# Designing a minibinder for bacterial L-rhamnose mutarotase

Target, L-rhamnose mutarotase: MNRRFGQIIRLKPEGADAYIRYHSAVWKDVLDTIKQCHITNYSIYHKDNILFAYFEYAGNDFEGDMDKMAADPETQKWWAVVKPLMEPIETRNANEFWADMEEIFHLD

Starting binder, 74 residues: SESEELEEELLDLRASLLEMMDAGLPVEDAEAILAALQKIDESNFTDDHKAELNKTEIDIIYYIIQEKKKEAAQ

Computed backbone of the complex, before any changes:
């Protein structure tokens, strides 16, 4: 059974256009790393400088896969550029960048 | 084909810009190049063309970030 994740973060107003622009066509190396880390059905939605992300994890070692993603040089470059455009929400858990959301309903 | 020619032009552009950055491209010049790239008409680009140009723009943005960190450390 795939694990489901819902996450929320804000965009800085001055960074929103760049964030949306670069997510419209992300280069293959970054996409391949996401896929190799068993992330599927990954979507990011935007409204009023709020970002909502949904994805599923189909692997069996989440921490290990997230460590592999963070070690990828192309991903590190991508994050170094896009993370400064975002603003974590104040009610996030400690050590979160994106804030995890509670799943309150699910239908197969 | 025209799509293959555009892809080759985009790859050549990126290679040239990487070489300039390796040679110490001034930050002000990197910012001007980035602004010019962001204005390129993409109306006839495929998704692959857009991804290649975005990759090049991200390379330059990353370079600018790193160079500004060096200047702040001096």
């Amino acid at each position: 059974m795939n694990r489901r994740f819902g996450q929320i973060i804000r965009l800085k107003p001055e960074g929103a256009d760049a964030y949306i622009r670069y997510h419209s066509a992300v280069w293959k190396d970054v996409l391949d790393t996401i896929k190799q880390c068993h992330i599927t059905n990954y979507s990011i939605y935007h409204k009023d400088n709020i970002l909502f992300a949904y994805f599923e994890y189909a692997g069996n070692d989440f921490e290990g896969d997230m460590d592999k993603m963070a070690a990828d040089p192309e991903t590190q470059k991508w994050w170094a550029v896009v993370k400064p455009l975002m603003e974590p929400i104040e009610t996030r858990n400690a050590n979160e960048f994106w804030a995890d959301m509670e799943e309150i309903f699910h239908l197969d | 084909s025209e799509s293959e020619e555009l892809e080759e032009e985009l790859l050549d552009l990126r290679a040239s810009l990487l070489e300039m950055m390796d040679a110490g491209l001034p930050v002000e010049d990197a910012e001007a190049i980035l602004a010019a790239l962001q204005k390129i008409d993409e109306s006839n680009f495929t998704d692959d063309h857009k991804a290649e140009l975005n990759k090049t723009e991200i390379d330059i943005i990353y370079y600018i970030i790193q160079e500004k960190k060096k200047e702040a450390a001096q």

All structures and binding outcomes here come from computed models of the complex, not from measurements.

## Candidate 1

D47Q + I61M + I65V sharply decreases predicted affinity relative to the starting binder, our first working design. On binder helix 3, Q47 gains a hydrogen bond to the backbone of target S24, and M61 still lies against target Y22 and V81. The shorter V65 no longer reaches V81. Lost nonpolar contact may contribute, but the replacements cannot be judged separately.

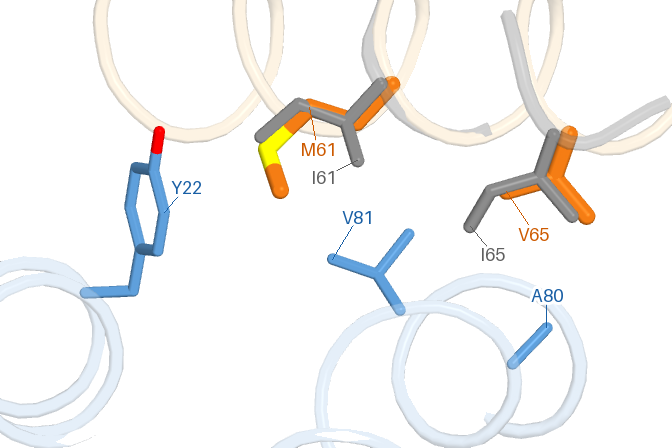
I61M + I65V near target Y22, A80 and V81, with old side chains gray, new ones orange and target residues blue. The close-ups each come from a single predicted structure, whose polar contacts are dashed; the discussion ignores those that don't recur across predictions.

## Candidate 2

With M20K + D59E + I61T, predicted affinity is much lower. Binder D59 forms a salt bridge with target K77, whereas the longer E59 sits near target E74, a like charge. The smaller, polar T61 keeps target V81 but loses Y22. Both changes plausibly hurt, while binder position 20 makes no lasting contact either way.

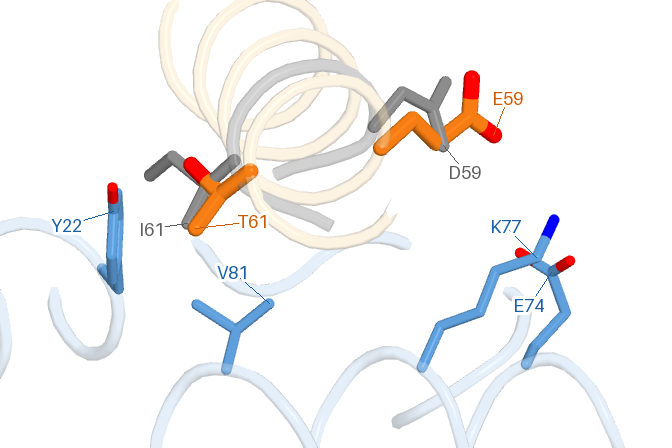
I61T + D59E with target Y22, E74, K77 and V81.

## Candidate 3

Predicted affinity falls steeply for K55N + E57Q. In the working design, K55 rests against target W27 and pairs with D29, while E57 pairs with target R21 and hydrogen-bonds to Y22. Neutral amides cannot form those salt bridges, which may be why the model cannot place this binder reliably.

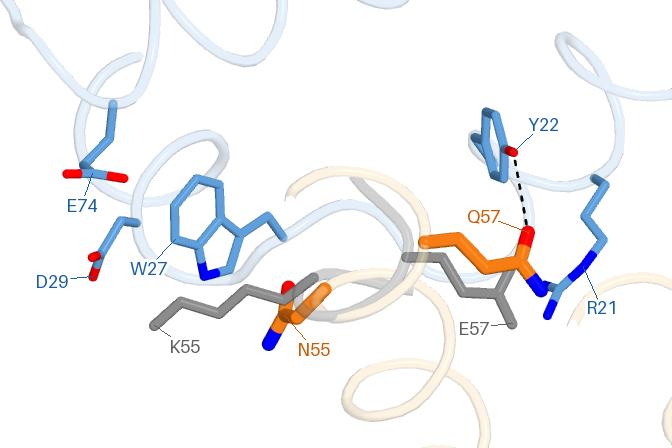
E57Q + K55N with target R21, Y22, W27 and D29.

## Candidate 4

N54Q + D59A + Y62M also brings a large decrease in predicted affinity. The binder shifts: Q54 gives up the hydrogen bond N54 makes to the target's A25 backbone, A59 cannot pair with target K77, and M62 meets target P84 instead of K77 and A80. New contacts with target L85 and E14 apparently do not compensate.

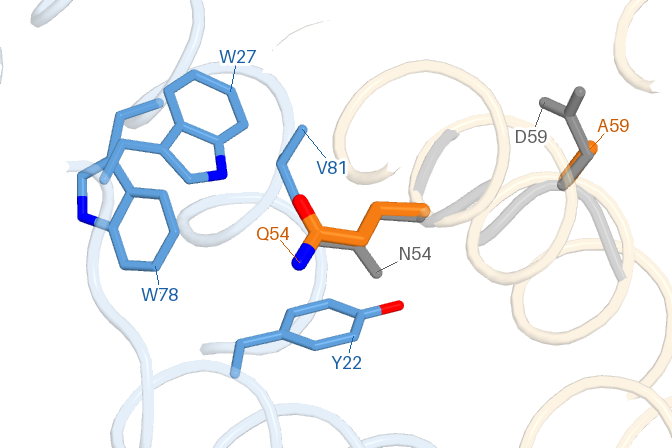
N54Q + D59A with target Y22, W27, W78 and V81, the two designs superimposed.

## Candidate 5

E42Y + D47K + K69E increases predicted affinity and becomes the working design. In a binder loop, Y42 trades the salt bridge with target R21 for side-chain packing and a hydrogen bond to that residue's backbone. K47 settles against target A25, which D47 only grazes, perhaps because lysine offers a longer nonpolar stem. E69 stays clear of the target. Binder L37 and N54 also gain hydrogen bonds to R21, so no single replacement can take the credit.

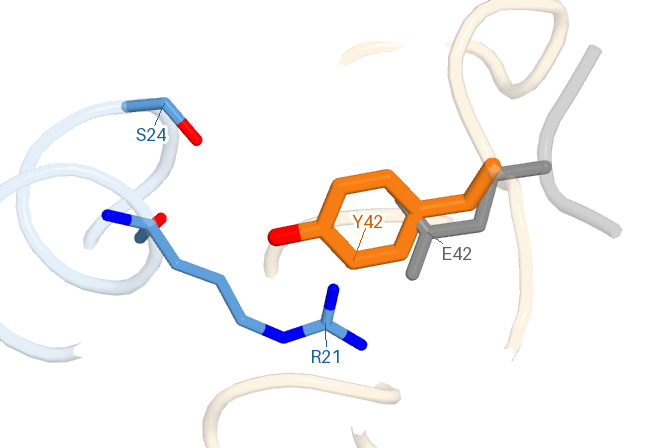
E42Y with target R21 and S24.

## Candidate 6

For K50L + I61V + Y62D, predicted affinity is far lower, and the binding mode is uncertain. Binder K50 is peripheral, but I61 covers target Y22 and V81, and Y62 covers K77 and A80. Shortening one and turning the other from a ring into a small acid probably removes useful packing.

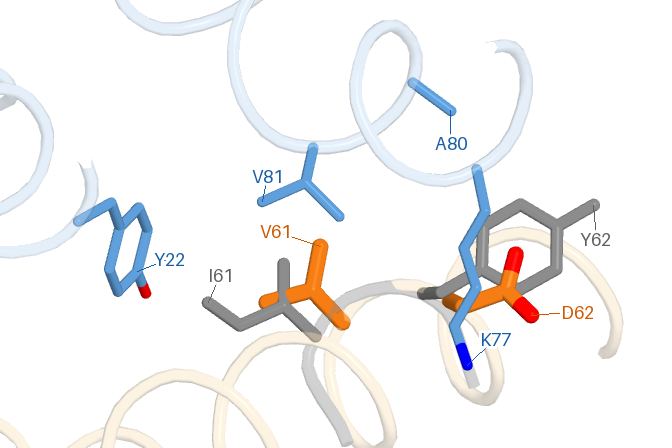
I61V + Y62D with target Y22, K77, A80 and V81.

## Candidate 7

L37I + K55E + D59E decreases predicted affinity greatly, leaving no dependable model of the complex. L37, on binder helix 2, hydrogen-bonds to target R21 through its backbone, which isoleucine could do too. Likelier causes are E55, which puts an acid near target D29, and E59, which sits near target E74 in candidate 2.

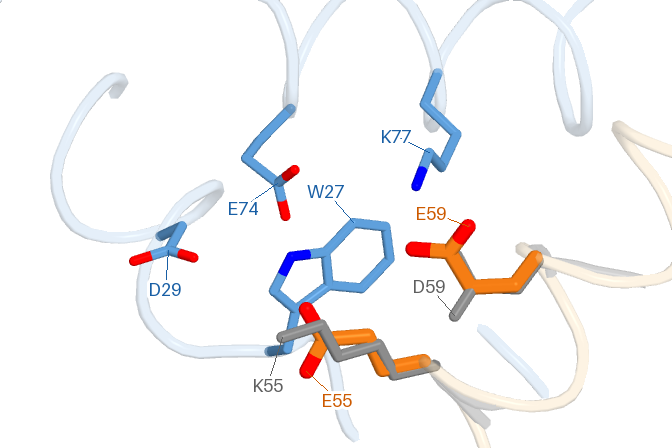
K55E + D59E with target W27, D29, E74 and K77, the two designs superimposed.

## Candidate 8

Predicted affinity is higher with Y42E + N54Y, and this becomes the working design, retaining K47 and E69. Restoring E42 restores its salt bridge with target R21. Binder N54 touches target Y22 and hydrogen-bonds to the backbone of R21 and A25; Y54 instead spreads its ring across R21, Y22 and A25. Binder A51 now reaches target W27, and K55 regains its bridge to D29, although binder L37 and Q38 lose their hydrogen bonds. Broader packing seems to outweigh the lost polar contacts, but Y54 is not tested alone.

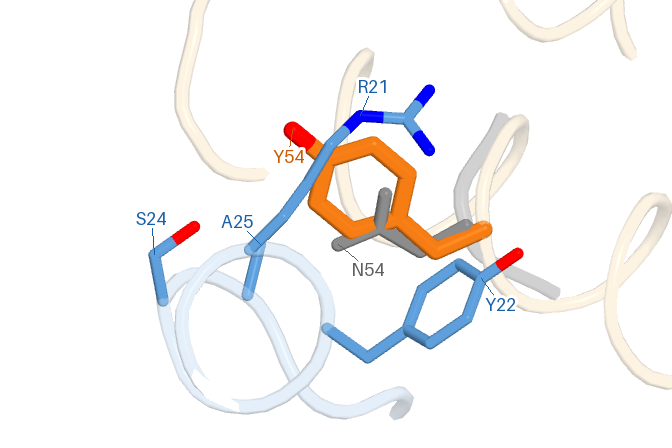
N54Y with target R21, Y22, S24 and A25.

## Candidate 9

A51F + Y54A + K55M gives much lower predicted affinity. The binder docks differently, with F51 against target W27, K77 and V81. A54 loses target R21 and A25, and M55 moves from target W27 and D29 to A80. Adding bulk at 51 while removing it at 54 may spoil the fit of helix 3.

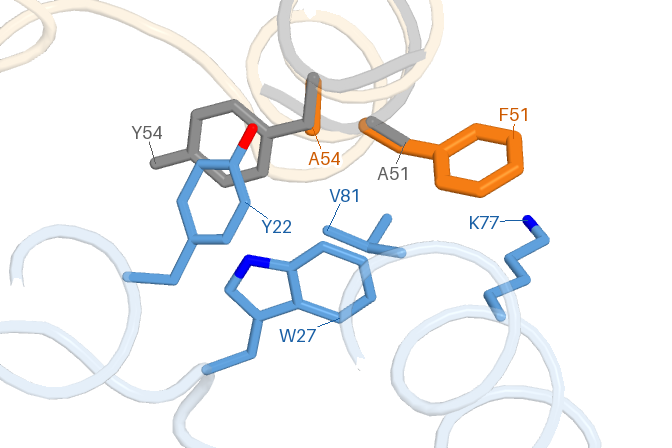
A51F + Y54A with target Y22, W27, K77 and V81, the two designs superimposed.

## Candidate 10

A large drop in predicted affinity follows K47H + E57V, and the binder's position becomes unclear. Valine can reproduce neither E57's salt bridge with target R21 nor its hydrogen bond to Y22. Together with candidate 3, this suggests that the acid matters, though histidine may also disturb the contact K47 makes with target A25.

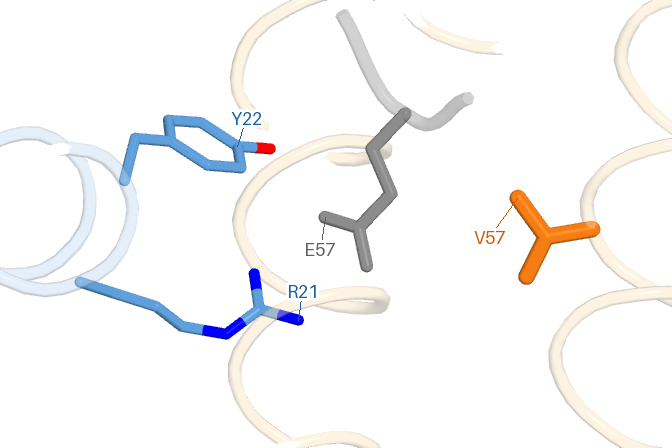
E57V with target R21 and Y22, the two designs superimposed.

## Candidate 11

K50E + I61L lowers predicted affinity. Binder position 50 still only skims target A25, and L61, like isoleucine, contacts target Y22 and V81. Binder K47 exchanges packing against A25 for a hydrogen bond to the target's S24 backbone, and I65 gains contact with V81. These small differences do not clearly explain the decrease.

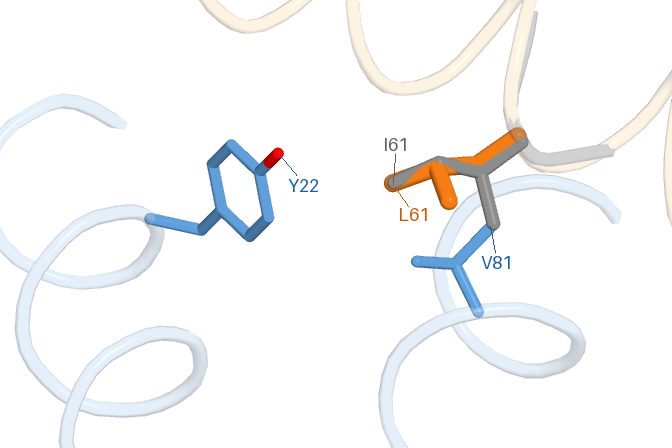
I61L with target Y22 and V81.

## Candidate 12

With Y54E + I65V, predicted affinity decreases sharply, and no reliable placement emerges. By now binder I65 merely brushes target A80, so position 54 is the stronger suspect. Glutamate might seem a good partner for target R21, but it lacks the flat surface that tyrosine lays over R21, Y22 and A25.

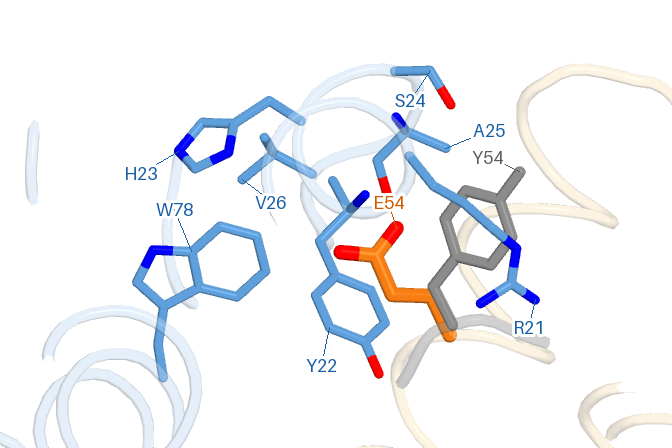
Y54E with target R21, Y22, A25 and their neighbors.

## Candidate 13

E42K + D59N leaves predicted affinity far lower and the docking uncertain. Both binder acids form salt bridges in the working design, E42 with target R21 and D59 with target K77. Candidate 5 tolerates a neutral ring at 42, but a positive charge could repel R21, and N59 gives up the other charge pair.

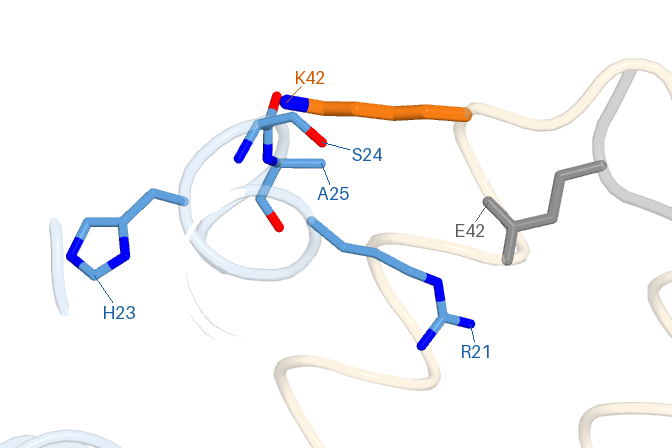
E42K with target R21, H23, S24 and A25, the two designs superimposed.

## Candidate 14

Predicted affinity is much lower for K55M + I58D. Binder I58 sits at the heart of the interface, among target Y22, W27, K77, W78 and V81. D58 hydrogen-bonds to Y22 and W27 but loses K77 and W78, and burying a charge in this largely nonpolar pocket is probably costly. M55 keeps target W27 but cannot pair with D29.

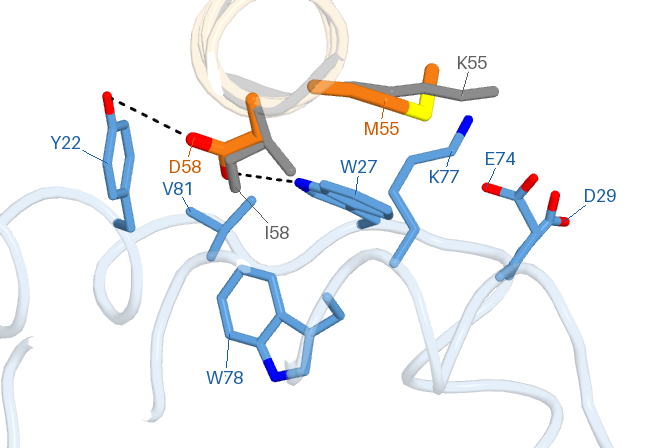
I58D + K55M with target Y22, W27, D29, K77, W78 and V81.

## Candidate 15

A51E + Y54F + I65M decreases predicted affinity by a wide margin. F54 keeps tyrosine's contacts with target R21, Y22 and A25, and M65 touches the target only lightly. E51 loses target A25 and hydrogen-bonds to the K28 backbone, while binder K55 loses its bridge to D29. A larger, charged residue at 51 may disturb this edge of the site.

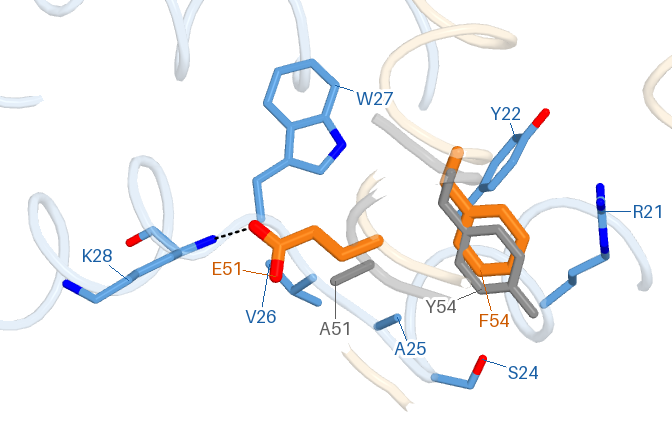
Y54F + A51E with target R21, Y22, A25, W27 and K28.

## Candidate 16

Y54F + E57Y yields far lower predicted affinity, with no trustworthy binding mode. Binder position 54 loses its hydroxyl, and position 57 swaps the acid that engages target R21 and Y22 for a bulky ring. The result again fits a need for E57, although F54 may contribute.

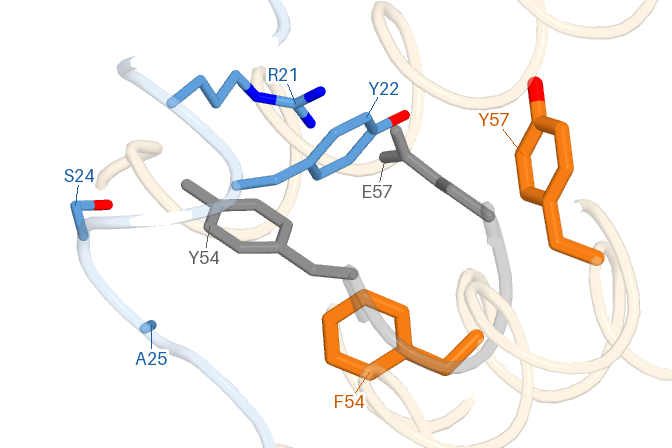
E57Y + Y54F with target R21, Y22, S24 and A25, the two designs superimposed.

## Candidate 17

For E42R + Y54F, predicted affinity decreases steeply, and the model cannot settle on a placement. Binder R42 would bring a like charge toward target R21, echoing candidate 13. Every candidate containing F54 fares poorly, but always with other replacements, so the value of the tyrosine hydroxyl remains unresolved.

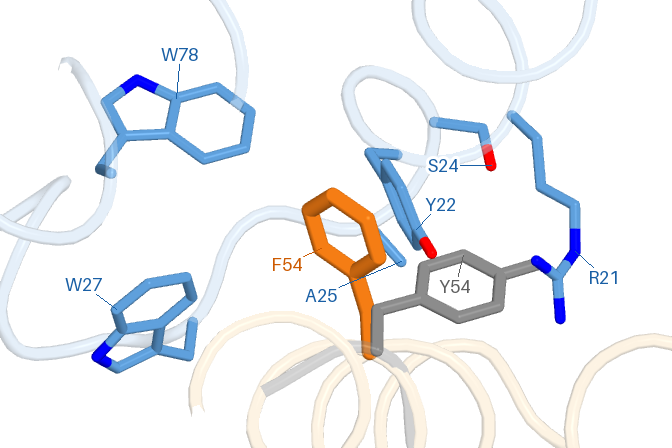
Y54F with target R21, Y22, A25 and W27, the two designs superimposed.

## Candidate 18

Q38S + K55N + I58E makes predicted affinity much lower. The binder adopts another orientation: E58 leaves the pocket for target L85, and N55 loses target W27 and D29. Binder position 38 is marginal before and after. As in candidate 14, an acid seems ill-suited to position 58, though both candidates also remove K55.

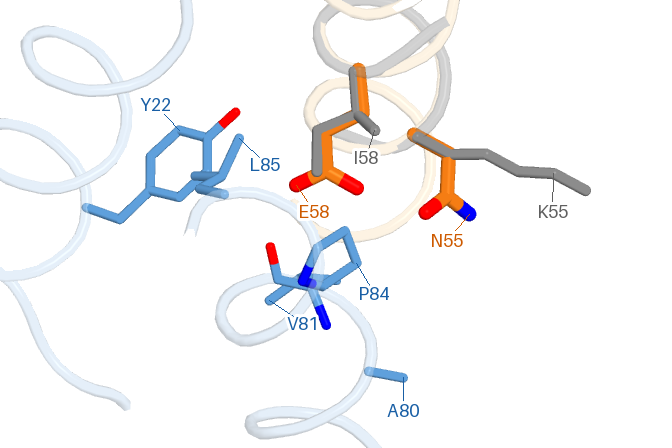
I58E + K55N with target Y22, V81, P84 and L85, the two designs superimposed.

## The overall best design

Candidate 8 is the best design, differing from the start by D47K + N54Y + K69E. Its predicted affinity is much higher than the starting binder's, and its interface is modelled with confidence.

Final sequence: SESEELEEELLDLRASLLEMMDAGLPVEDAEAILAALQKIDESNFTKDHKAELYKTEIDIIYYIIQEKEKEAAQ

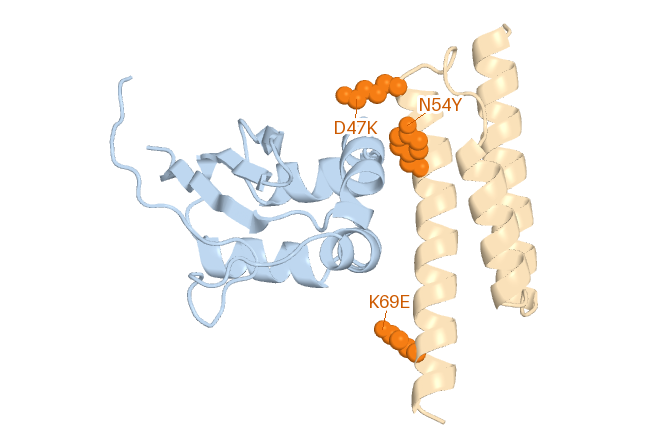
The final complex, with the target pale blue, the binder pale orange and side chains that differ from the start as orange spheres.

## What this target wants from a binder

The predictions favor a helix with a nonpolar center and matched charges around it. Because every candidate combines replacements, preferences at individual positions are inferences.

At the center, binder I58 fills the pocket formed by target Y22, W27, K77, W78 and V81, with I61 alongside on Y22 and V81. Tyrosine is favored at binder position 54, across target R21, Y22 and A25, and at 62, against K77 and A80. A small A51 and a long K47 complete the cover over target A25.

Around this core, the models favor binder E57 for target R21 and Y22, binder D59 for target K77, and binder K55 for target W27 and D29. Binder position 42 accommodates glutamate or tyrosine beside R21.

The predictions argue against acids at binder positions 55 and 58, positive charge at 42, bulk at 51, and loss of the rings at 54 or 62 or the acids at 57 or 59. Even conservative replacements such as D59E and I61L appear only in candidates with lower predicted affinity, so side-chain length and shape seem to matter along with charge and polarity.